# Tuning an antibody against an HxlR-type helix-turn-helix protein

The target is a Bacteroidota protein containing an HxlR-type helix-turn-helix domain, a fold associated with DNA binding. The site is largely helical, with adjoining loops and strands.

Target sequence: MRHTYHDIECCAAKVALDQISGKWKPIIIFHLSAGPRRFSELWREIPRVSKKVMLEQLRQLEAATLVERTVHNGFPPEVTYHLSGKGQQLAPILQQLEQWALTHIEGVVQIS

Starting antibody Fv: VH: QVQLQQPGTDLVKPGASVKLSCKASGYTFTFSYWHWVKQRPGQGLEWIGNISTLSGTVNQNEKFKNKATLTVDKSSSTAYMHLSSLTSEDSAVYYCAITYWVINYWGQGTTLTVSS VL: DIVMTQSQKFMSTSVGDRVSVTCKASQNVNNFLAWYQQKPGQSPKALIYSASNRHSGVPDRFTGSGSGTDFTLTISDVQSEDLTEYFCEQRASPLNTFGGGTKLEIK

Co-folded model of the target and the binder:
């Protein structure tokens, strides 16, 4: 039995970029870099995203193990979103990527 | 290297208002939180609040709700804090700081003196 | 508000010693804690983020540890320039708060 192998594996950088692809994931990671947020607090900081879309983005970031939920003891229980340890280590890499883009990509500007 | 430029001193009379500025140079931020921190002589650091350059959202210590108003002008990379109804209790060094992702940069502070 | 307590306002140490500065939170802040150094007449300098990660350019002798409510900044092989003030800050809440500070003095 003869096997033909193709190198179909993307480079590790592409695998990492796929984890954060999409319109809102980098912005969510940015805000959670500043600290944990309840859903309503995070949504207040990203006013152009719908609640439905942001919940879906958070679910995908949780599935990628970049974001976690913490249940704080108390009555009523408090739930916050925060970067995982993996996500906290990714944040300074994303900072460097943003700086590269600001330096080398023509027309990149701050938009509120 | 990021530098935050604040005026070194400001002298004002009681009852007046002042607008403190903090200008970032050497680097362009698209996403950052700009913080303001108060330090009275011989005292610790007191967080006043921050403002997001992306959303304009302000998070602010309730103690400063009627004292301080935070704004940012993204086109000039400058943050402002307006302090109103000044009293001697407002005499302090006021620092601005930027959180850019996980990285924190601090200005050198403005020494505000409120004296008759 | 989350209260951050640095129970020792002053600590005496000597060059070459190992010293530990403590910080206690009034409620769980997980690892969302920062440490700052402030020299007289200067702005704070960031040392540690996320409880244990050194900022770029911070010497290896500075080590952050702890999680939850109890945190420690340890300075091994204390240098003369380290004899200054240290603050903790929690970032677990959008309303950040600082500890009261701990000043290291020569013994």

Numbering is sequential along each chain. All structures and outcomes come from computation, with effects judged by interface scores rather than experiment. Each mutant is made from, and compared with, the template, meaning the best design so far.

## 1. What does light-chain Asn30→Tyr do?

The mutant is predicted to bind better and becomes the template. In CDR-L1, asparagine only grazes target Thr70 and His82, whereas tyrosine rests against Pro36 and His82. The broad ring probably offers them more surface.

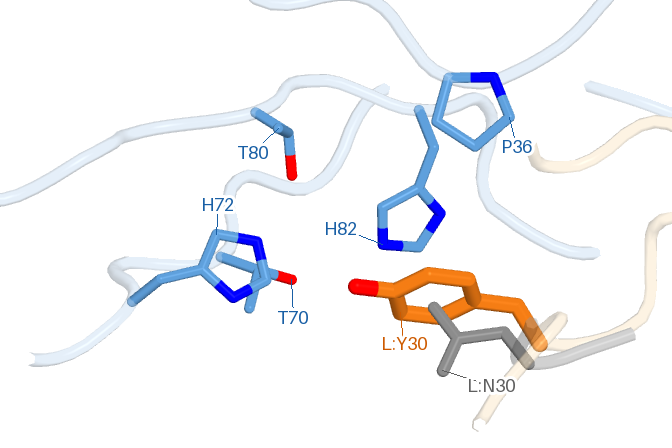
Light-chain Asn30→Tyr near target Pro36 and His82, with the old side chain gray, the new one orange and target residues blue. Each close-up shows one of several predicted models, with close polar atoms joined by dashes; some don't hold up in repeat predictions, and the text doesn't count them.

## 2. How does light-chain Arg91→Tyr fare?

This is a predicted gain, and it is carried forward. The CDR-L3 arginine skims target Ala34, Gly35 and Pro36, while tyrosine settles against Ala34. An uncharged ring may suit this small nonpolar patch better.

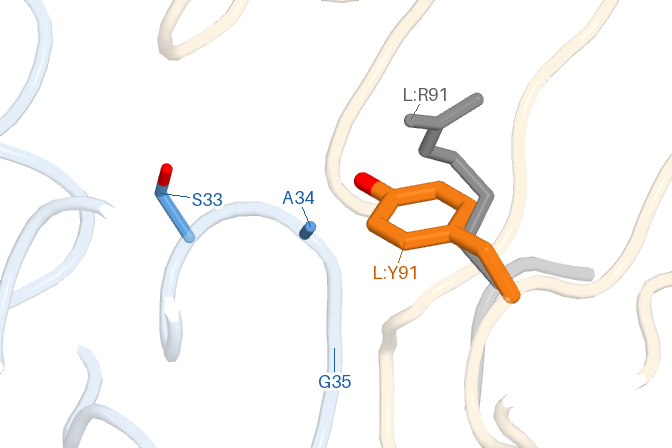
Light-chain Arg91→Tyr beside target Ser33, Ala34 and Gly35.

## 3. What comes of heavy-chain Thr28→Val + Ser52→Tyr with light-chain Tyr30→Gly + Tyr91→Phe?

The score is essentially unchanged, so the template stays. Heavy-chain Tyr52 gives up serine's hydrogen bond to target Glu45 but forms one to His31 and lies against Phe30. Heavy-chain Val28 remains peripheral. Light-chain Phe91 still covers target Ala34, while the glycine loses tyrosine's faint contacts. Gains and losses may cancel.

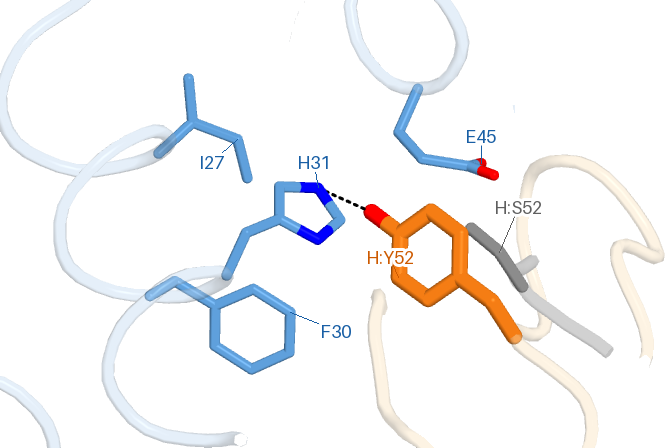
Heavy-chain Ser52→Tyr among target Phe30, His31 and Glu45.

## 4. What about heavy-chain Thr28→Gln + Tyr100→Met + Trp101→Leu with light-chain Tyr91→Ser?

The result is a large predicted loss. In CDR-H3, methionine and leucine keep some packing but forfeit the hydrogen bonds to target Glu98. Light-chain Ser91 hardly reaches target Ala34, and the antibody shifts position. Heavy-chain Gln28 gains contacts with target Gln99 and Leu102. Removing the aromatic rings probably outweighs that, though no single substitution can be blamed.

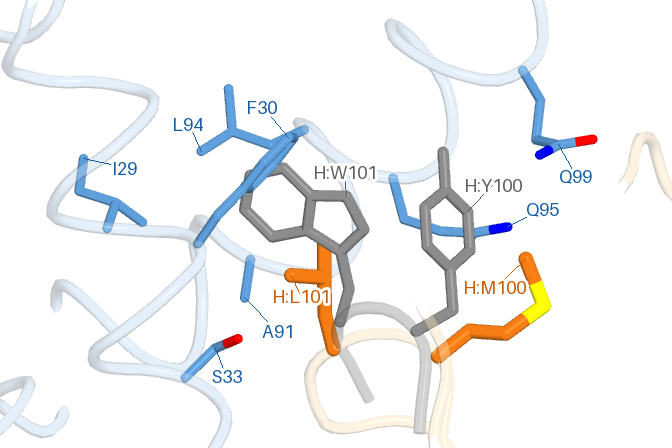
Heavy-chain Trp101→Leu + Tyr100→Met near target Phe30, Leu94 and Gln95.

## 5. Does light-chain Ser50→Thr matter?

Predicted binding is about the same, and serine stays. This CDR-L2 position trades a hydrogen bond to target Gln88 for packing against it, apparently an even exchange.

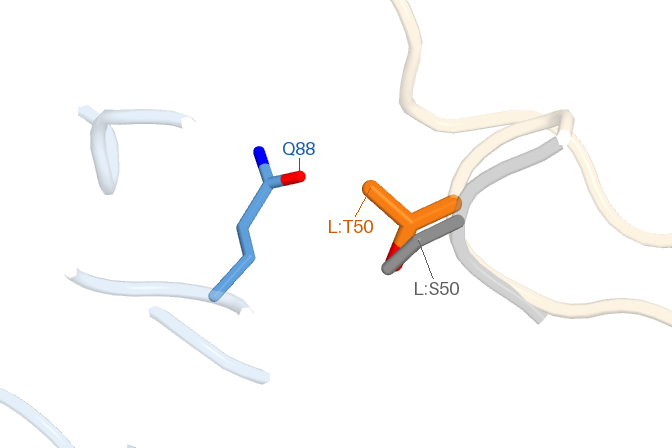
Light-chain Ser50→Thr beside target Gln88.

## 6. What follows from heavy-chain Tyr100→His with light-chain Phe32→Tyr?

The mutant is superior by the score and becomes the template. In CDR-L1, tyrosine keeps phenylalanine's packing on target Gly35, Pro36 and His82, and adds hydrogen bonds to the backbone of Leu32 and Leu83. Neighbouring light-chain Asn31 now bonds to that Leu83 backbone too. The histidine retains only the bond to target Glu98. This mutant alone cannot apportion the credit.

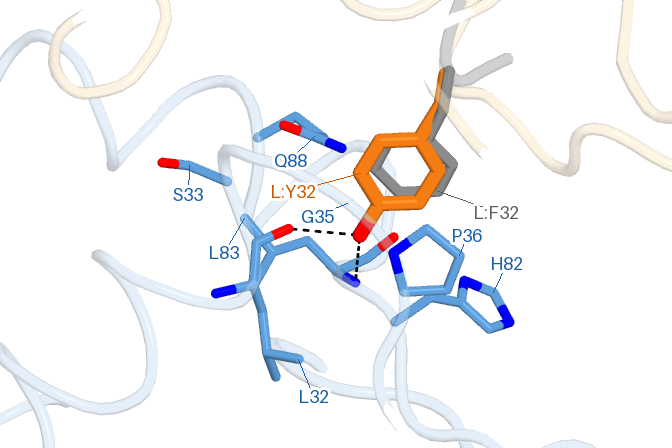
Light-chain Phe32→Tyr near target Leu32, Pro36, His82 and Leu83.

## 7. What happens with light-chain Asn31→Ser?

It is predicted to bind more weakly and is dropped. Asparagine hydrogen-bonds to target Gln88 and the Leu83 backbone, but serine only brushes Gln88. It is probably too short to bridge them.

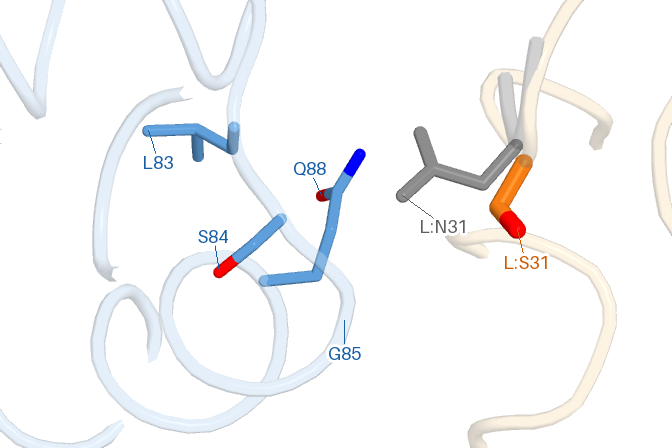
Light-chain Asn31→Ser near target Leu83 and Gln88.

## 8. How does heavy-chain Tyr33→Arg fare with light-chain Tyr30→Lys + Tyr32→Phe + Asn53→Asp?

The combination is inferior by the score, so the template stands. In CDR-H1, arginine forms a salt bridge with target Glu45 but abandons Ala34 and Arg37. Light-chain Lys30 retains only target His82, the phenylalanine loses the backbone bonds, and the aspartate loses a bond to target Gln89. The salt bridge seems insufficient compensation.

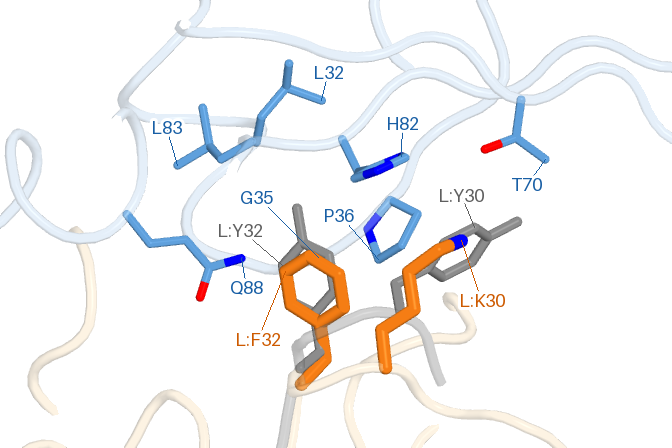
Light-chain Tyr32→Phe + Tyr30→Lys near target Pro36, His82 and Leu83.

## 9. What is the effect of light-chain Tyr30→Ser?

The mutant is predicted to bind far worse and is discarded. In this template, tyrosine spreads across target Pro36, Thr70, Thr80 and His82, while serine scarcely meets His82. Lost coverage is the likely cause. Glycine passed without a net loss in mutant 3, but there the tyrosine was less engaged and other substitutions came along.

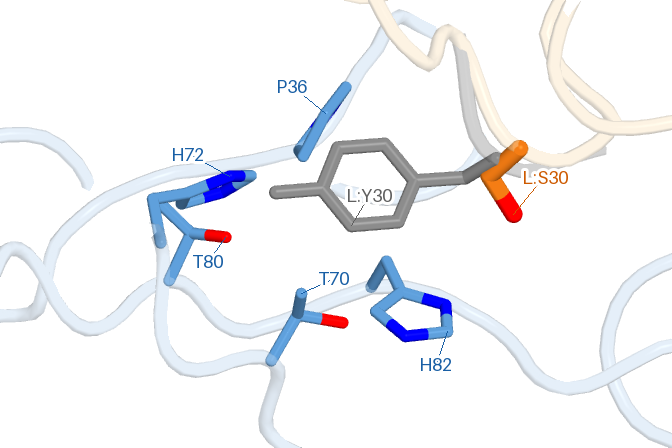
Light-chain Tyr30→Ser facing target Pro36, Thr70, Thr80 and His82.

## 10. And light-chain Tyr30→Leu?

This is a predicted loss, smaller than with serine, and tyrosine stays. Leucine packs against target His82 alone. Hydrophobic bulk seems to recover only part of what the flat ring supplies.

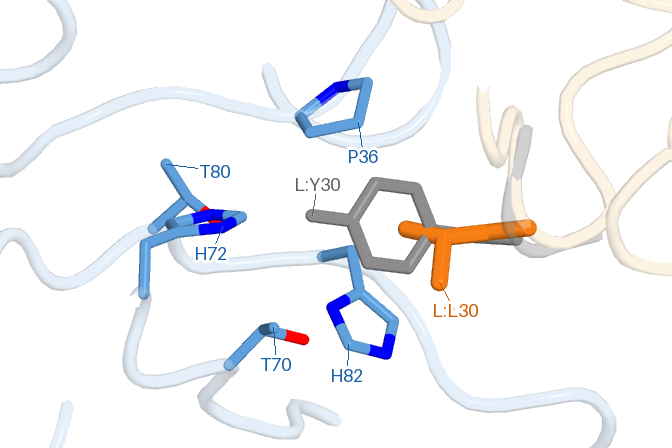
Light-chain Tyr30→Leu facing target Pro36, Thr70 and His82.

## 11. What does light-chain Tyr32→Phe do alone?

The mutant is predicted to bind worse and is set aside. Phenylalanine still covers target Gly35, Pro36 and His82 but cannot hydrogen-bond to the Leu32 and Leu83 backbone. Since only the hydroxyl is removed, this suggests that it contributes to the gain in mutant 6.

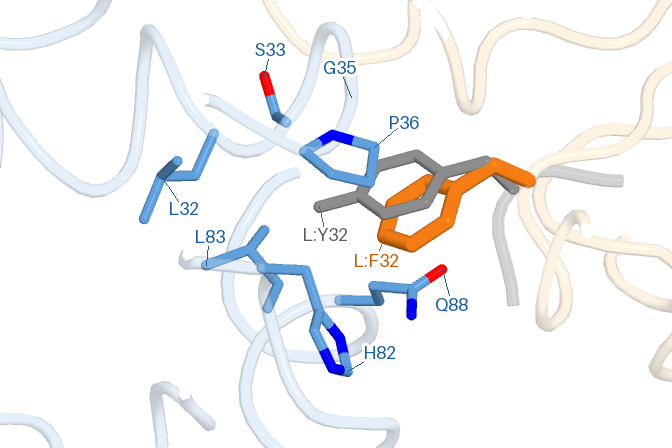
Light-chain Tyr32→Phe near target Leu32, Pro36, His82 and Leu83.

## 12. What about heavy-chain Phe31→Ile with light-chain Ala92→Gly?

There is no appreciable predicted change, and the template remains. In CDR-H1, isoleucine keeps target Phe30 but releases Ile111 and Ser112. In CDR-L3, glycine loosens the contact with target Pro36. Those contacts may be dispensable, or offset by new packing from heavy-chain Tyr33.

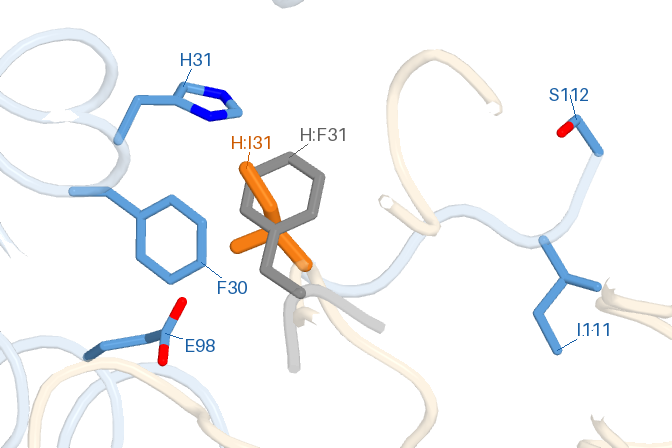
Heavy-chain Phe31→Ile near target Phe30, Ile111 and Ser112.

## 13. How does light-chain Tyr32→Asn compare?

It is far inferior by the score and is not kept. Asparagine holds only target Pro36, losing the backbone bonds and the remaining packing. Polarity apparently achieves little here without tyrosine's reach and ring.

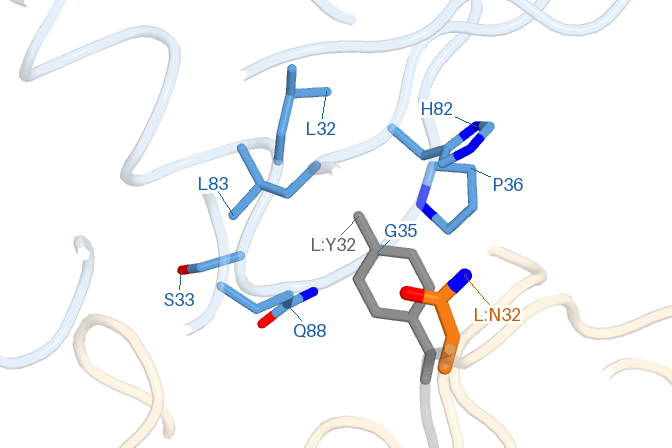
Light-chain Tyr32→Asn near target Leu32, Pro36, His82 and Leu83.

## 14. What comes of heavy-chain Tyr27→Val with light-chain Tyr30→Met + Asn31→Leu + Tyr32→Phe?

A predicted loss leaves the template in place. The CDR-H1 valine barely reaches target Gln99, which tyrosine lies against. In CDR-L1, methionine keeps only target His82, and neither leucine nor phenylalanine bonds to the Leu83 backbone. The phenylalanine is unfavorable alone, so the others' shares are uncertain.

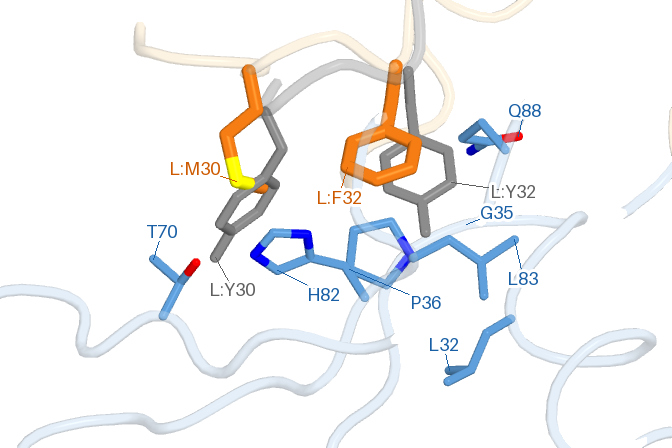
Light-chain Tyr32→Phe + Tyr30→Met near target Pro36, His82 and Leu83.

## 15. What happens with light-chain Tyr30→Lys + Asn31→Glu?

The pair is predicted to bind more weakly and is dropped. Lysine touches only target His82, and glutamate grazes Gly85 and Gln88 without asparagine's hydrogen bonds. Neither forms a salt bridge with the target, so the charges seem to offer nothing in return.

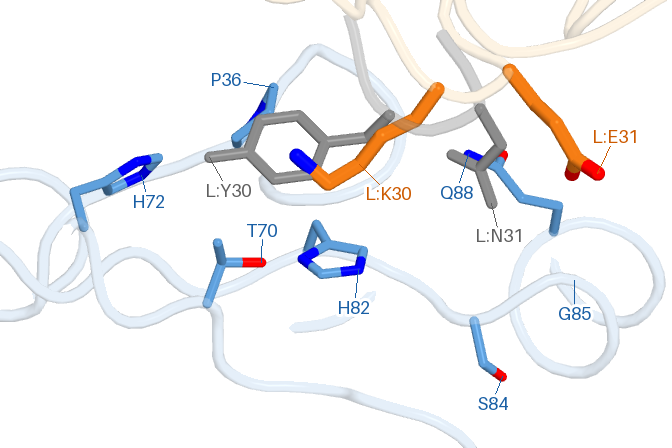
Light-chain Tyr30→Lys + Asn31→Glu near target His82, Gly85 and Gln88.

## 16. What does light-chain Asn53→Ser do?

The mutant is inferior by the score, so asparagine stays. This CDR-L2 asparagine packs against and hydrogen-bonds to target Gln89, whereas serine makes no lasting contact, probably for lack of length. Light-chain Asn31 also loses its bonds.

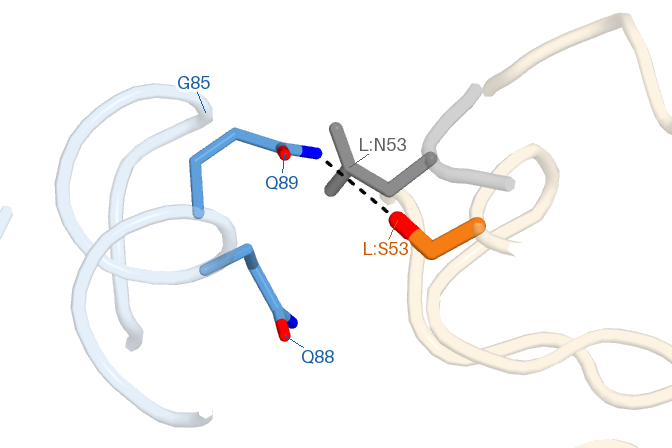
Light-chain Asn53→Ser near target Gln88 and Gln89.

## 17. What follows from heavy-chain Phe31→Ile + Ser52→Ile + Val102→Gly + Ile103→Gly?

The mutant is predicted to bind more tightly and becomes the template. Heavy-chain Ile31 lies against target Phe30 and His31, and in CDR-H2 isoleucine reaches target Glu45, where serine has no stable contact. Heavy-chain Tyr33 regains target Phe30 and His31. Meanwhile, the CDR-H3 glycines surrender packing on target Pro92 and Gln95, and light-chain Asn31 loses its hydrogen bonds. A closer fit around target His31 may explain the gain, but no substitution is isolated.

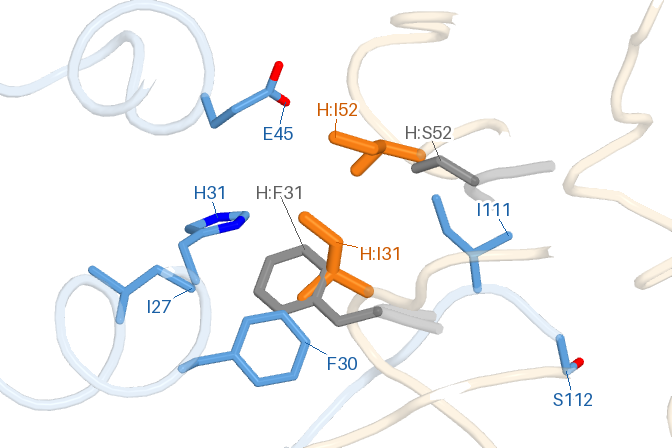
Heavy-chain Phe31→Ile + Ser52→Ile near target Phe30, His31 and Glu45.

## 18. What is the effect of light-chain Tyr32→His?

This is a predicted loss, and tyrosine is retained. Histidine packs against target Pro36 and His82 but misses the Leu32 and Leu83 backbone, probably because it is shorter. Light-chain Tyr30 also exchanges its contacts for target His72.

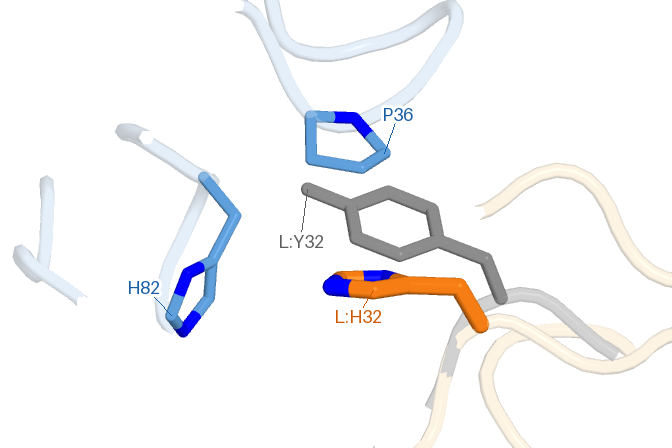
Light-chain Tyr32→His near target Pro36 and His82, with the old binder laid onto the new pose.

## What this target wants from a binder

The best design is mutant 17, predicted to bind far better than the starting antibody, with a confidently modelled interface. It carries light-chain Asn30→Tyr + Phe32→Tyr + Arg91→Tyr and heavy-chain Phe31→Ile + Ser52→Ile + Tyr100→His + Val102→Gly + Ile103→Gly.

Final sequence: VH: QVQLQQPGTDLVKPGASVKLSCKASGYTFTISYWHWVKQRPGQGLEWIGNIITLSGTVNQNEKFKNKATLTVDKSSSTAYMHLSSLTSEDSAVYYCAITHWGGNYWGQGTTLTVSS VL: DIVMTQSQKFMSTSVGDRVSVTCKASQNVYNYLAWYQQKPGQSPKALIYSASNRHSGVPDRFTGSGSGTDFTLTISDVQSEDLTEYFCEQYASPLNTFGGGTKLEIK

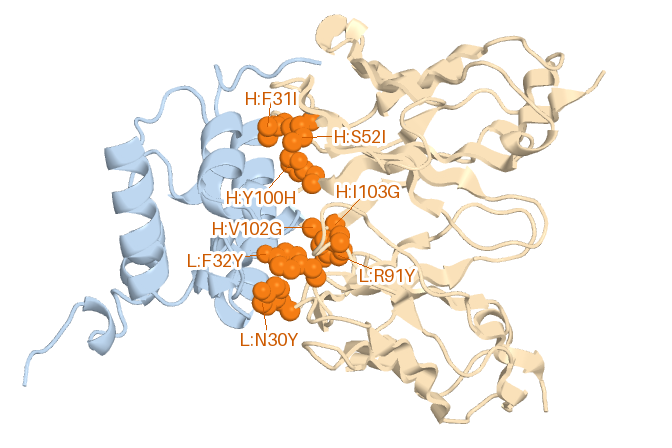
The final complex, with the target pale blue, the binder pale orange and side chains that differ from the start as orange spheres.

The predictions favor tyrosine at three light-chain positions: 30 to cover target Pro36 and His82, 32 to add hydrogen bonds to the Leu32 and Leu83 backbone, and 91 to rest on Ala34. They also favor asparagine over serine at light-chain 31 and 53, beside target Gln88 and Gln89.

On the heavy chain, Trp101 packs against target Ile29, Phe30, Ala91, Leu94 and Gln95, and joins heavy-chain His100 in bonding to target Glu98. Heavy-chain Tyr33 and the isoleucines at 31 and 52 cover the target's Phe30, His31 and Glu45 region. These heavy-chain choices rest on contacts and combined substitutions, so they are less certain.

Above all, the predictions argue against small polar residues at light-chain 30 and 32, against losing the hydroxyl at light-chain 32, and against stripping several aromatic rings from the interface at once.